The target was a DUF4325 domain-containing protein from Methanobrevibacter: MKTIIIKDLINHSLESNFAAYELFDVINQCPEEDIIIDFTDVTFISRSFAQAYFSKKIKCGKNINEINLSGEAKDFFNTIRRNFE

The starting design was an 80-residue minibinder: SAEEEAILFDVAEDINEVIYKEAKRRNGGKSEGLVKSESELMKYIEEGEDEIYAEIEKRGLDADKNYDRVVELMIEQFSN

Here is the predicted structure of the unmutated complex.
């Protein structure tokens, strides 16, 4: 199991599809099949990031779980998630 | 058609990822600070015009007809 603290990897503000590509470069390099994405201290998620994230997630094949996302950012992220289910 | 639109969306995503990889290569393999504006993205799109055309044709669609829509989708995916 690998935990990625996304704020430390990228930023507290997840503003672009490119940030999602960077995240998945790291995920795909991990030998672990179980990945946890820790959204602690993330204050903003753009539509561009969320769309790219879920597009990559459904193709990835690994078991990816998100933790510590809360508030409006969580509600928005879940709204986008539904487009990929 | 809805089927053609889904293909064009996928083309736009694939090309945006190619641009990401090229921008990263130009930045010494580092992802920090890549492509910070739509204007910068458009420079990569202009450089890669032939590749965009080729990818559309590879998917069985008319590139002359669909090029502008693919660019529009790339921008939406980047800045939305």
């Amino acid at each position: 199991m690998k935990t990625i603290i996304i704020k430390d990897l990228i930023n507290h503000s997840l503003e672009s599809n490119f940030a999602a590509y960077e995240l998945f470069d790291v995920i795909n390099q991990c030998p672990e099949e179980d990945i946890i994405i820790d959204f602690t201290d993330v204050t903003f998620i753009s539509r561009s990031f969320a769309q790219a994230y879920f597009s990559k997630k459904i193709k990835c094949g690994k078991n990816i779980n998100e933790i510590n996302l809360s508030g409006e950012a969580k509600d928005f992220f879940n709204t986008i998630r539904r487009n990929f289910e | 058609s809805a089927e053609e639109e889904a293909i064009l969306f996928d083309v736009a995503e694939d090309i945006n990822e190619v641009i990401y990889k090229e921008a990263k290569r130009r930045n010494g393999g580092k992802s920090e600070g890549l492509v910070k504006s739509e204007s910068e993205l458009m420079k990569y799109i202009e450089e890669g015009e032939d590749e965009i055309y080729a990818e559309i044709e590879k998917r069985g669609l008319d590139a002359d007809k669909n090029y502008d829509r693919v660019v529009e989708l790339m921008i939406e995916q980047f800045s939305n």

The site was largely helical. The binder's first helix lay across target F18 and Y21, between the target's acidic E22 and D25 and its basic K56 and K59, while the binder's C-terminus reached target R47 and S48. All structures and outcomes described here were predicted by a model, not measured in experiments. Each variant was made from the best design so far, called the parent.

## Variant 1: N80L

Following N80L, the complex showed essentially unchanged predicted binding. The binder's terminal asparagine had rested against target R47 and made backbone hydrogen bonds to R47 and S48. Leucine only grazed them, and binder F78 lost its bond to S48, suggesting that these terminal bonds were dispensable. The parent was kept.

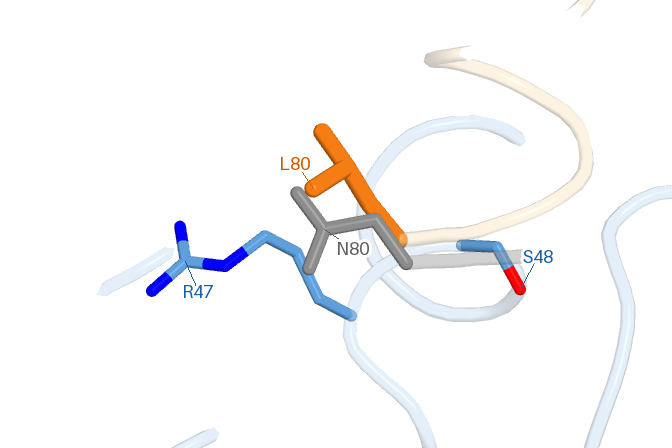
N80L beside target R47 and S48, with the old side chain gray, the new one orange and target residues blue. These views use one predicted model apiece and draw its polar contacts as dashes; the text counts only contacts that most of the models share.

## Variant 2: S31L

S31L left the design an equally good binder in the prediction. In a binder loop, leucine kept serine's contact with target E22 and reached target I10, while binder Y20 and K24 gained polar contacts with E22. The added contacts brought no evident benefit, and serine stayed.

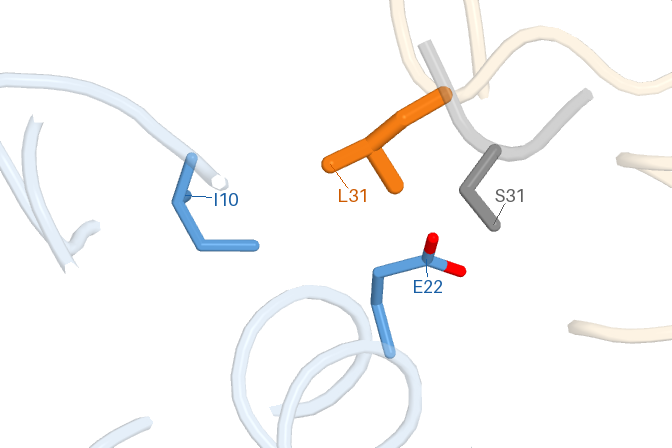
S31L with target I10 and E22.

## Variant 3: K24H

K24H yielded a looser predicted binder and was discarded. Lysine in the first helix had formed a salt bridge with target D25. The shorter, mostly neutral histidine found no lasting partner, although binder F78 gained contact with target F18.

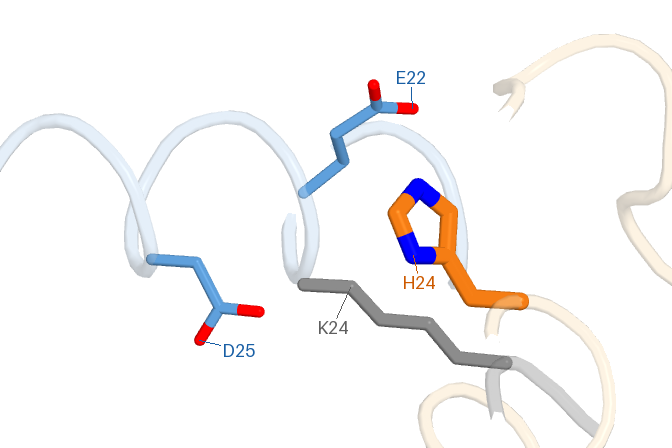
K24H with target E22 and D25.

## Variant 4: K24L

By the model's reckoning, the K24L variant bound about as well as the parent, which was retained. Leucine also gave up the bridge to target D25, while binder S31 gained a hydrogen bond to target E22. Loss of the bridge alone therefore seemed insufficient to explain the histidine result.

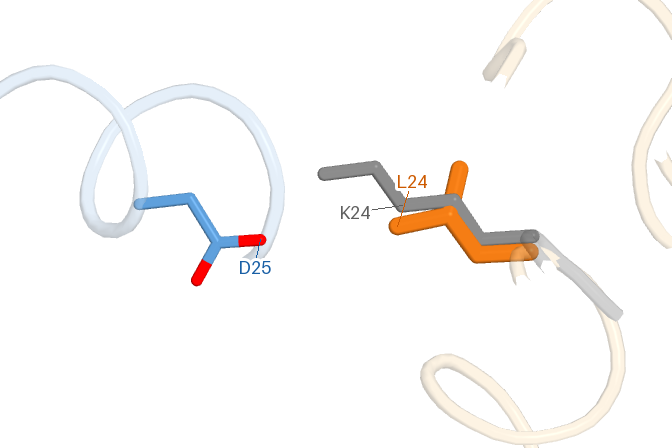
K24L with target D25.

## Variant 5: F9E and K24E

The predicted outcome of F9E with K24E was a large loss of binding, and both were dropped. In the parent's first helix, F9 had brushed target Q51 and K24 had paired with target D25. The variant could not be placed reliably. Repulsion from D25 or removal of the aromatic ring could have contributed, but neither edit was isolated.

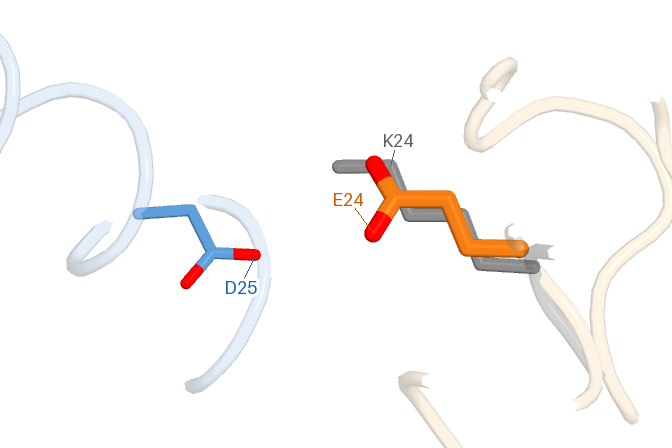
K24E with target D25.

## Variant 6: E13I

Judged against the parent, E13I conferred improved predicted binding. Glutamate, midway along the first helix, had hydrogen-bonded to target S55 and paired with target K59. Isoleucine packed against S55, and its backbone bonded to target Y21. Binder D14 now paired with K59, while binder F9 and E17 gained packing against target F84 and K56, respectively. A nonpolar side chain apparently seated the helix better while a neighbouring acid satisfied the lysine. This variant became the parent.

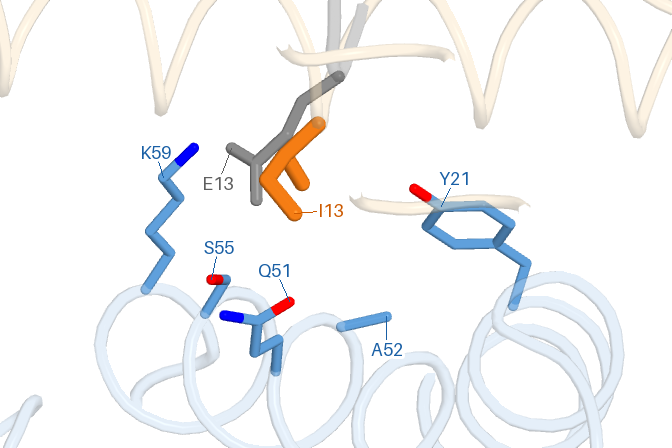
E13I with target Y21, Q51, A52, S55 and K59.

## Variant 7: I13W

Following I13W, the complex showed severely impaired predicted binding. Tryptophan lay against target Q51, A52 and S55, but the backbone bond to target Y21 disappeared. Binder F9 left target Q51 and F84, and binder D10 lost its salt bridge with target K59. The large ring probably displaced the helix, and isoleucine stayed.

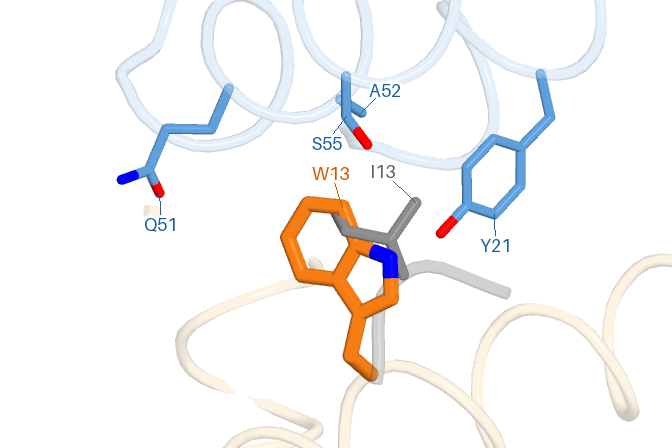
I13W with target Y21, Q51, A52 and S55.

## Variant 8: F9V and Q77S

Together, F9V and Q77S left the design a far weaker predicted binder, and the pair was rejected. Binder F9 had packed against target Q51 and F84, and the backbone of Q77, in the third helix, had bonded to target S48. No dependable arrangement emerged for the variant, and the loss could not be assigned to either edit.

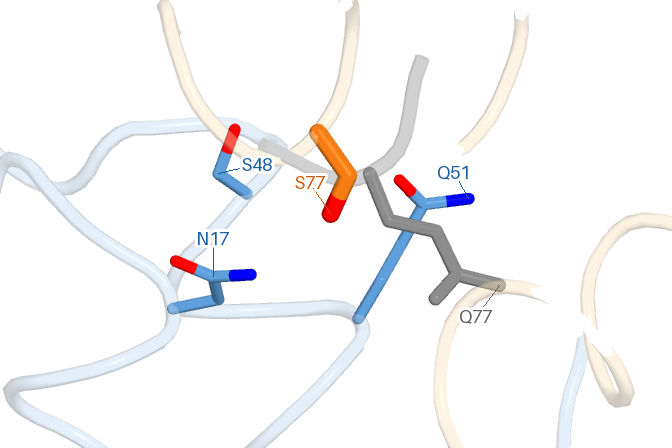
Q77S with target N17, S48 and Q51.

## Variant 9: Q77T

Q77T, applied alone, yielded a far looser predicted binder, with no trustworthy placement on the target. Glutamine's bond to target S48 had used its backbone, so the contacts did not explain the side chain's importance. Threonine, which branches near the backbone and favors helices less, may have disturbed the end of the helix. Glutamine was retained.

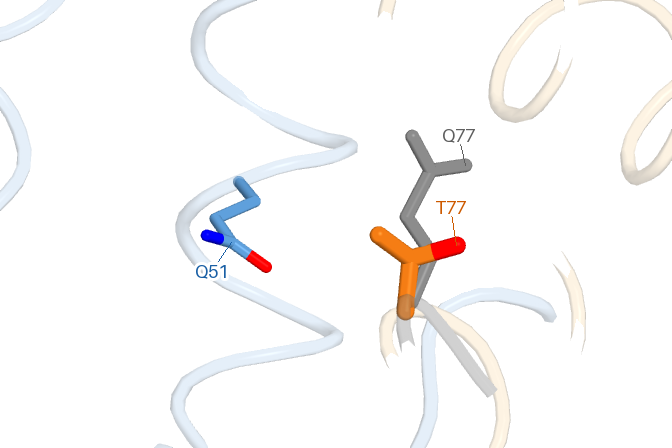
Q77T with target Q51.

## Variant 10: I13S

By the model's reckoning, the I13S variant bound far more weakly than the parent, and it was set aside. Serine scarcely reached target Y21. Despite new contacts elsewhere, binder F9 and D10 lost the same partners as with tryptophan. A small polar side chain apparently could not replace isoleucine's packing.

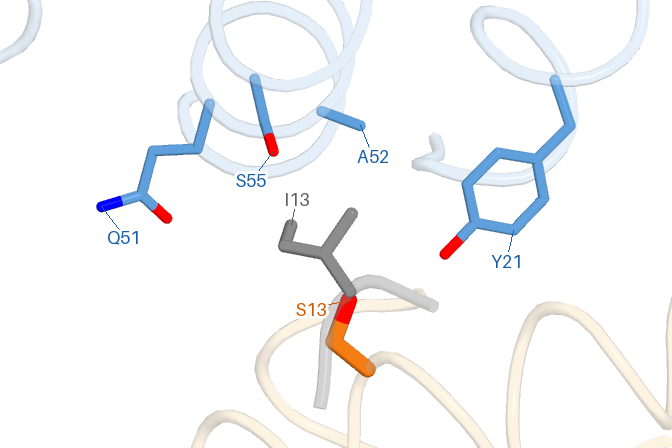
I13S with target Y21, Q51, A52 and S55.

## Variant 11: F78Q

The outcome of F78Q for predicted engagement of the target was a loss. This third-helix position gave up its backbone bond to target S48 and only skimmed target N17, F18 and S48, while binder N80 let go of target R47 and S48. Since N80L had shed similar bonds harmlessly, the ring may have mattered for supporting the helix. Phenylalanine stayed.

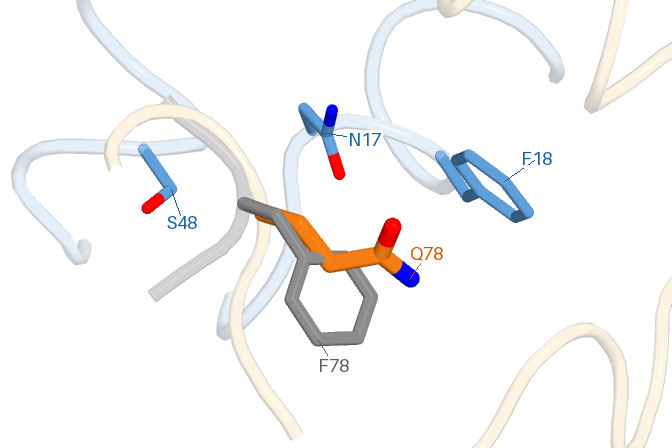
F78Q with target N17, F18 and S48.

## Variant 12: F9V and E32K

Against the parent, F9V with E32K conferred improved computed binding. Valine lost phenylalanine's packing against target F84 and merely brushed target Q51. In the binder's loop, where E32 had lacked a steady partner, lysine formed a salt bridge with target E22 and a hydrogen bond to the backbone of target L9.

Binder I13 also gained packing against target Y21 and Q51, and binder D10 bonded to target S55, although binder N80 released target R47. Charge matching, closer seating of the helix or both could have been responsible. The edits were carried forward together, and their success suggested that Q77S had been the liability in variant 8.

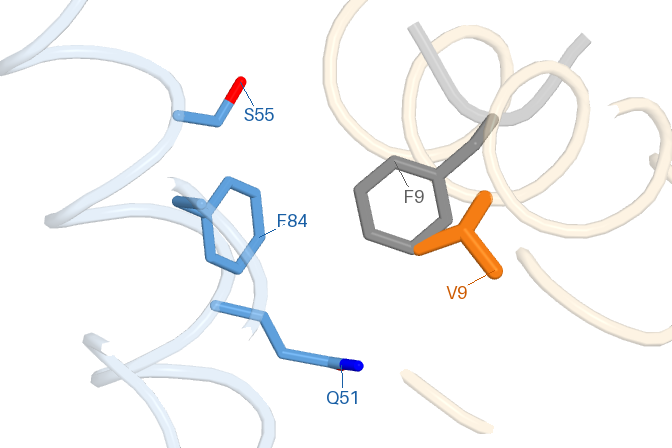
F9V with target Q51, S55 and F84.

## Variant 13: G48I

Following G48I, the complex showed improved predicted binding, and the edit joined the parent. Neither residue at this second-helix position made steady contact with the target, so the interface offered no explanation. Replacing a flexible glycine may have steadied the binder's fold.

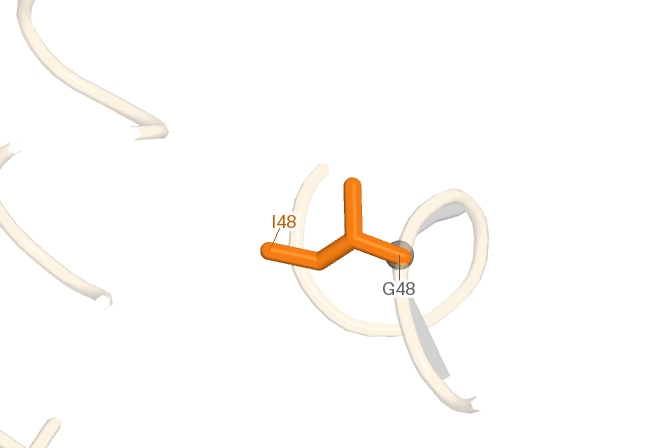
G48I, with no target residue near enough to be drawn.

## Variant 14: I13E

I13E left the design a much weaker binder in the model and was rejected. Isoleucine had nestled among target Y21, Q51, A52 and S55, whereas the restored glutamate only grazed Y21 and S55. Binder D10 and D14 both lost their bridges to target K59. Burying a charge here was probably costly, consistent with variant 6.

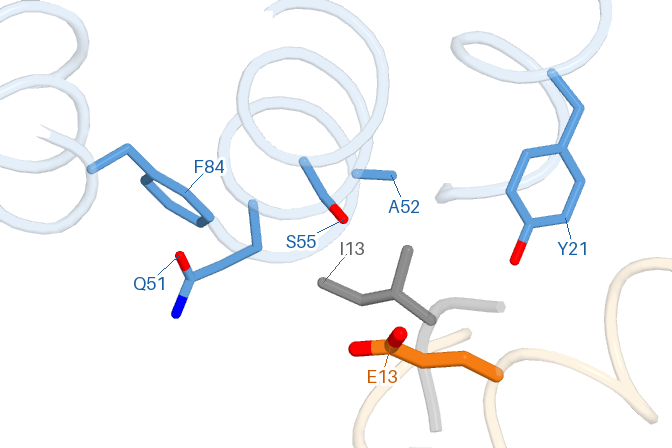
I13E with target Y21, Q51, A52, S55 and F84.

## Variant 15: K24R

K24R yielded a binder predicted to be roughly equivalent to the parent. Arginine preserved the positive charge and the salt bridge with target D25, and binder K32 added packing against target E22. Lysine remained in place.

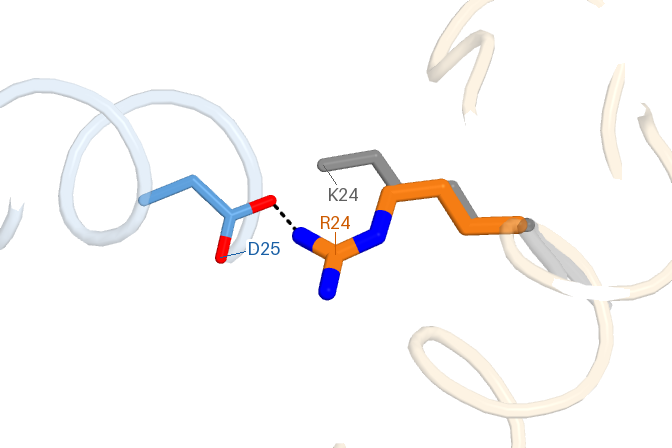
K24R with target D25.

## Variant 16: E17I

The model rated the E17I variant a far weaker binder than the parent. Glutamate in the first helix had packed against target Y21 and K56 and formed a salt bridge with the latter. With isoleucine, the binder's position became uncertain. Unlike position 13, this site seemed to need the charge or flexible reach of glutamate, which was kept.

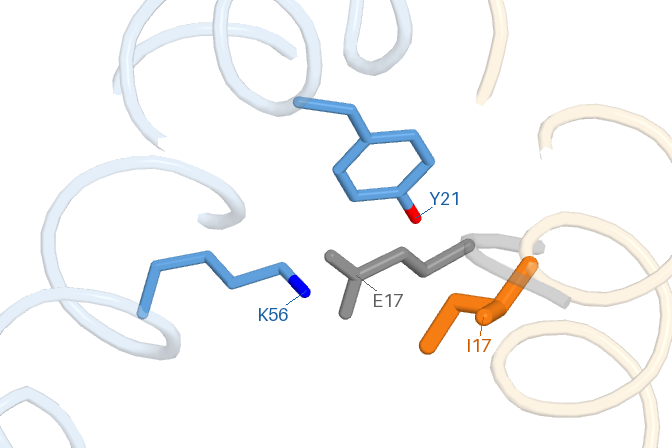
E17I with target Y21 and K56.

## Variant 17: Y20W

The predicted outcome of Y20W was no appreciable change in binding. Like tyrosine, tryptophan reached from the first helix to cover target F18, Y21, E22 and D25. The hydrogen bond to D25 was lost, as were binder K32's bonds to target L9 and E22. The larger ring may have compensated, but the parent was retained.

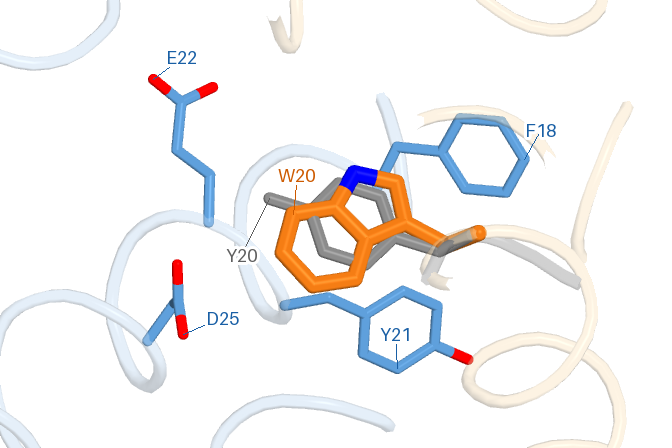
Y20W with target F18, Y21, E22 and D25.

## The final design

The best design carried F9V, E13I, E32K and G48I, and was predicted to bind far better than the start, with a confidently modelled interface: SAEEEAILVDVAIDINEVIYKEAKRRNGGKSKGLVKSESELMKYIEEIEDEIYAEIEKRGLDADKNYDRVVELMIEQFSN

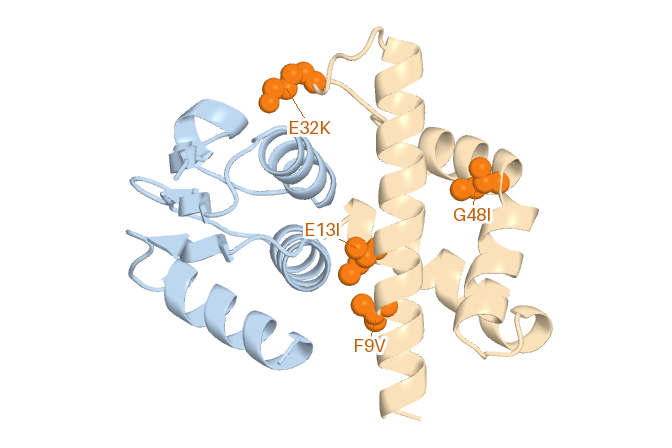
The final complex, with the target pale blue, the binder pale orange and side chains that differ from the start as orange spheres.

The predictions favored a medium-sized nonpolar side chain at binder position 13, where isoleucine fitted against target Y21, Q51, A52 and S55. Around it they favored acids facing the target's lysines, with binder E17 at K56 and binder D10 and D14 at K59. Either tyrosine or tryptophan served at binder position 20, over target F18 and Y21. Lysine at binder position 32 complemented target E22, though its benefit was seen only alongside valine at position 9. Away from the interface, isoleucine was preferred to glycine at binder position 48.

Binder position 24 accepted lysine, arginine or leucine, and positions 31 and 80 tolerated leucine without gain. The predictions argued against very bulky, small polar or acidic residues at binder position 13, isoleucine at 17 and histidine at 24. They also favored keeping the binder's Q77 and F78, whose side chains seemed to matter more than their contacts with the target suggested.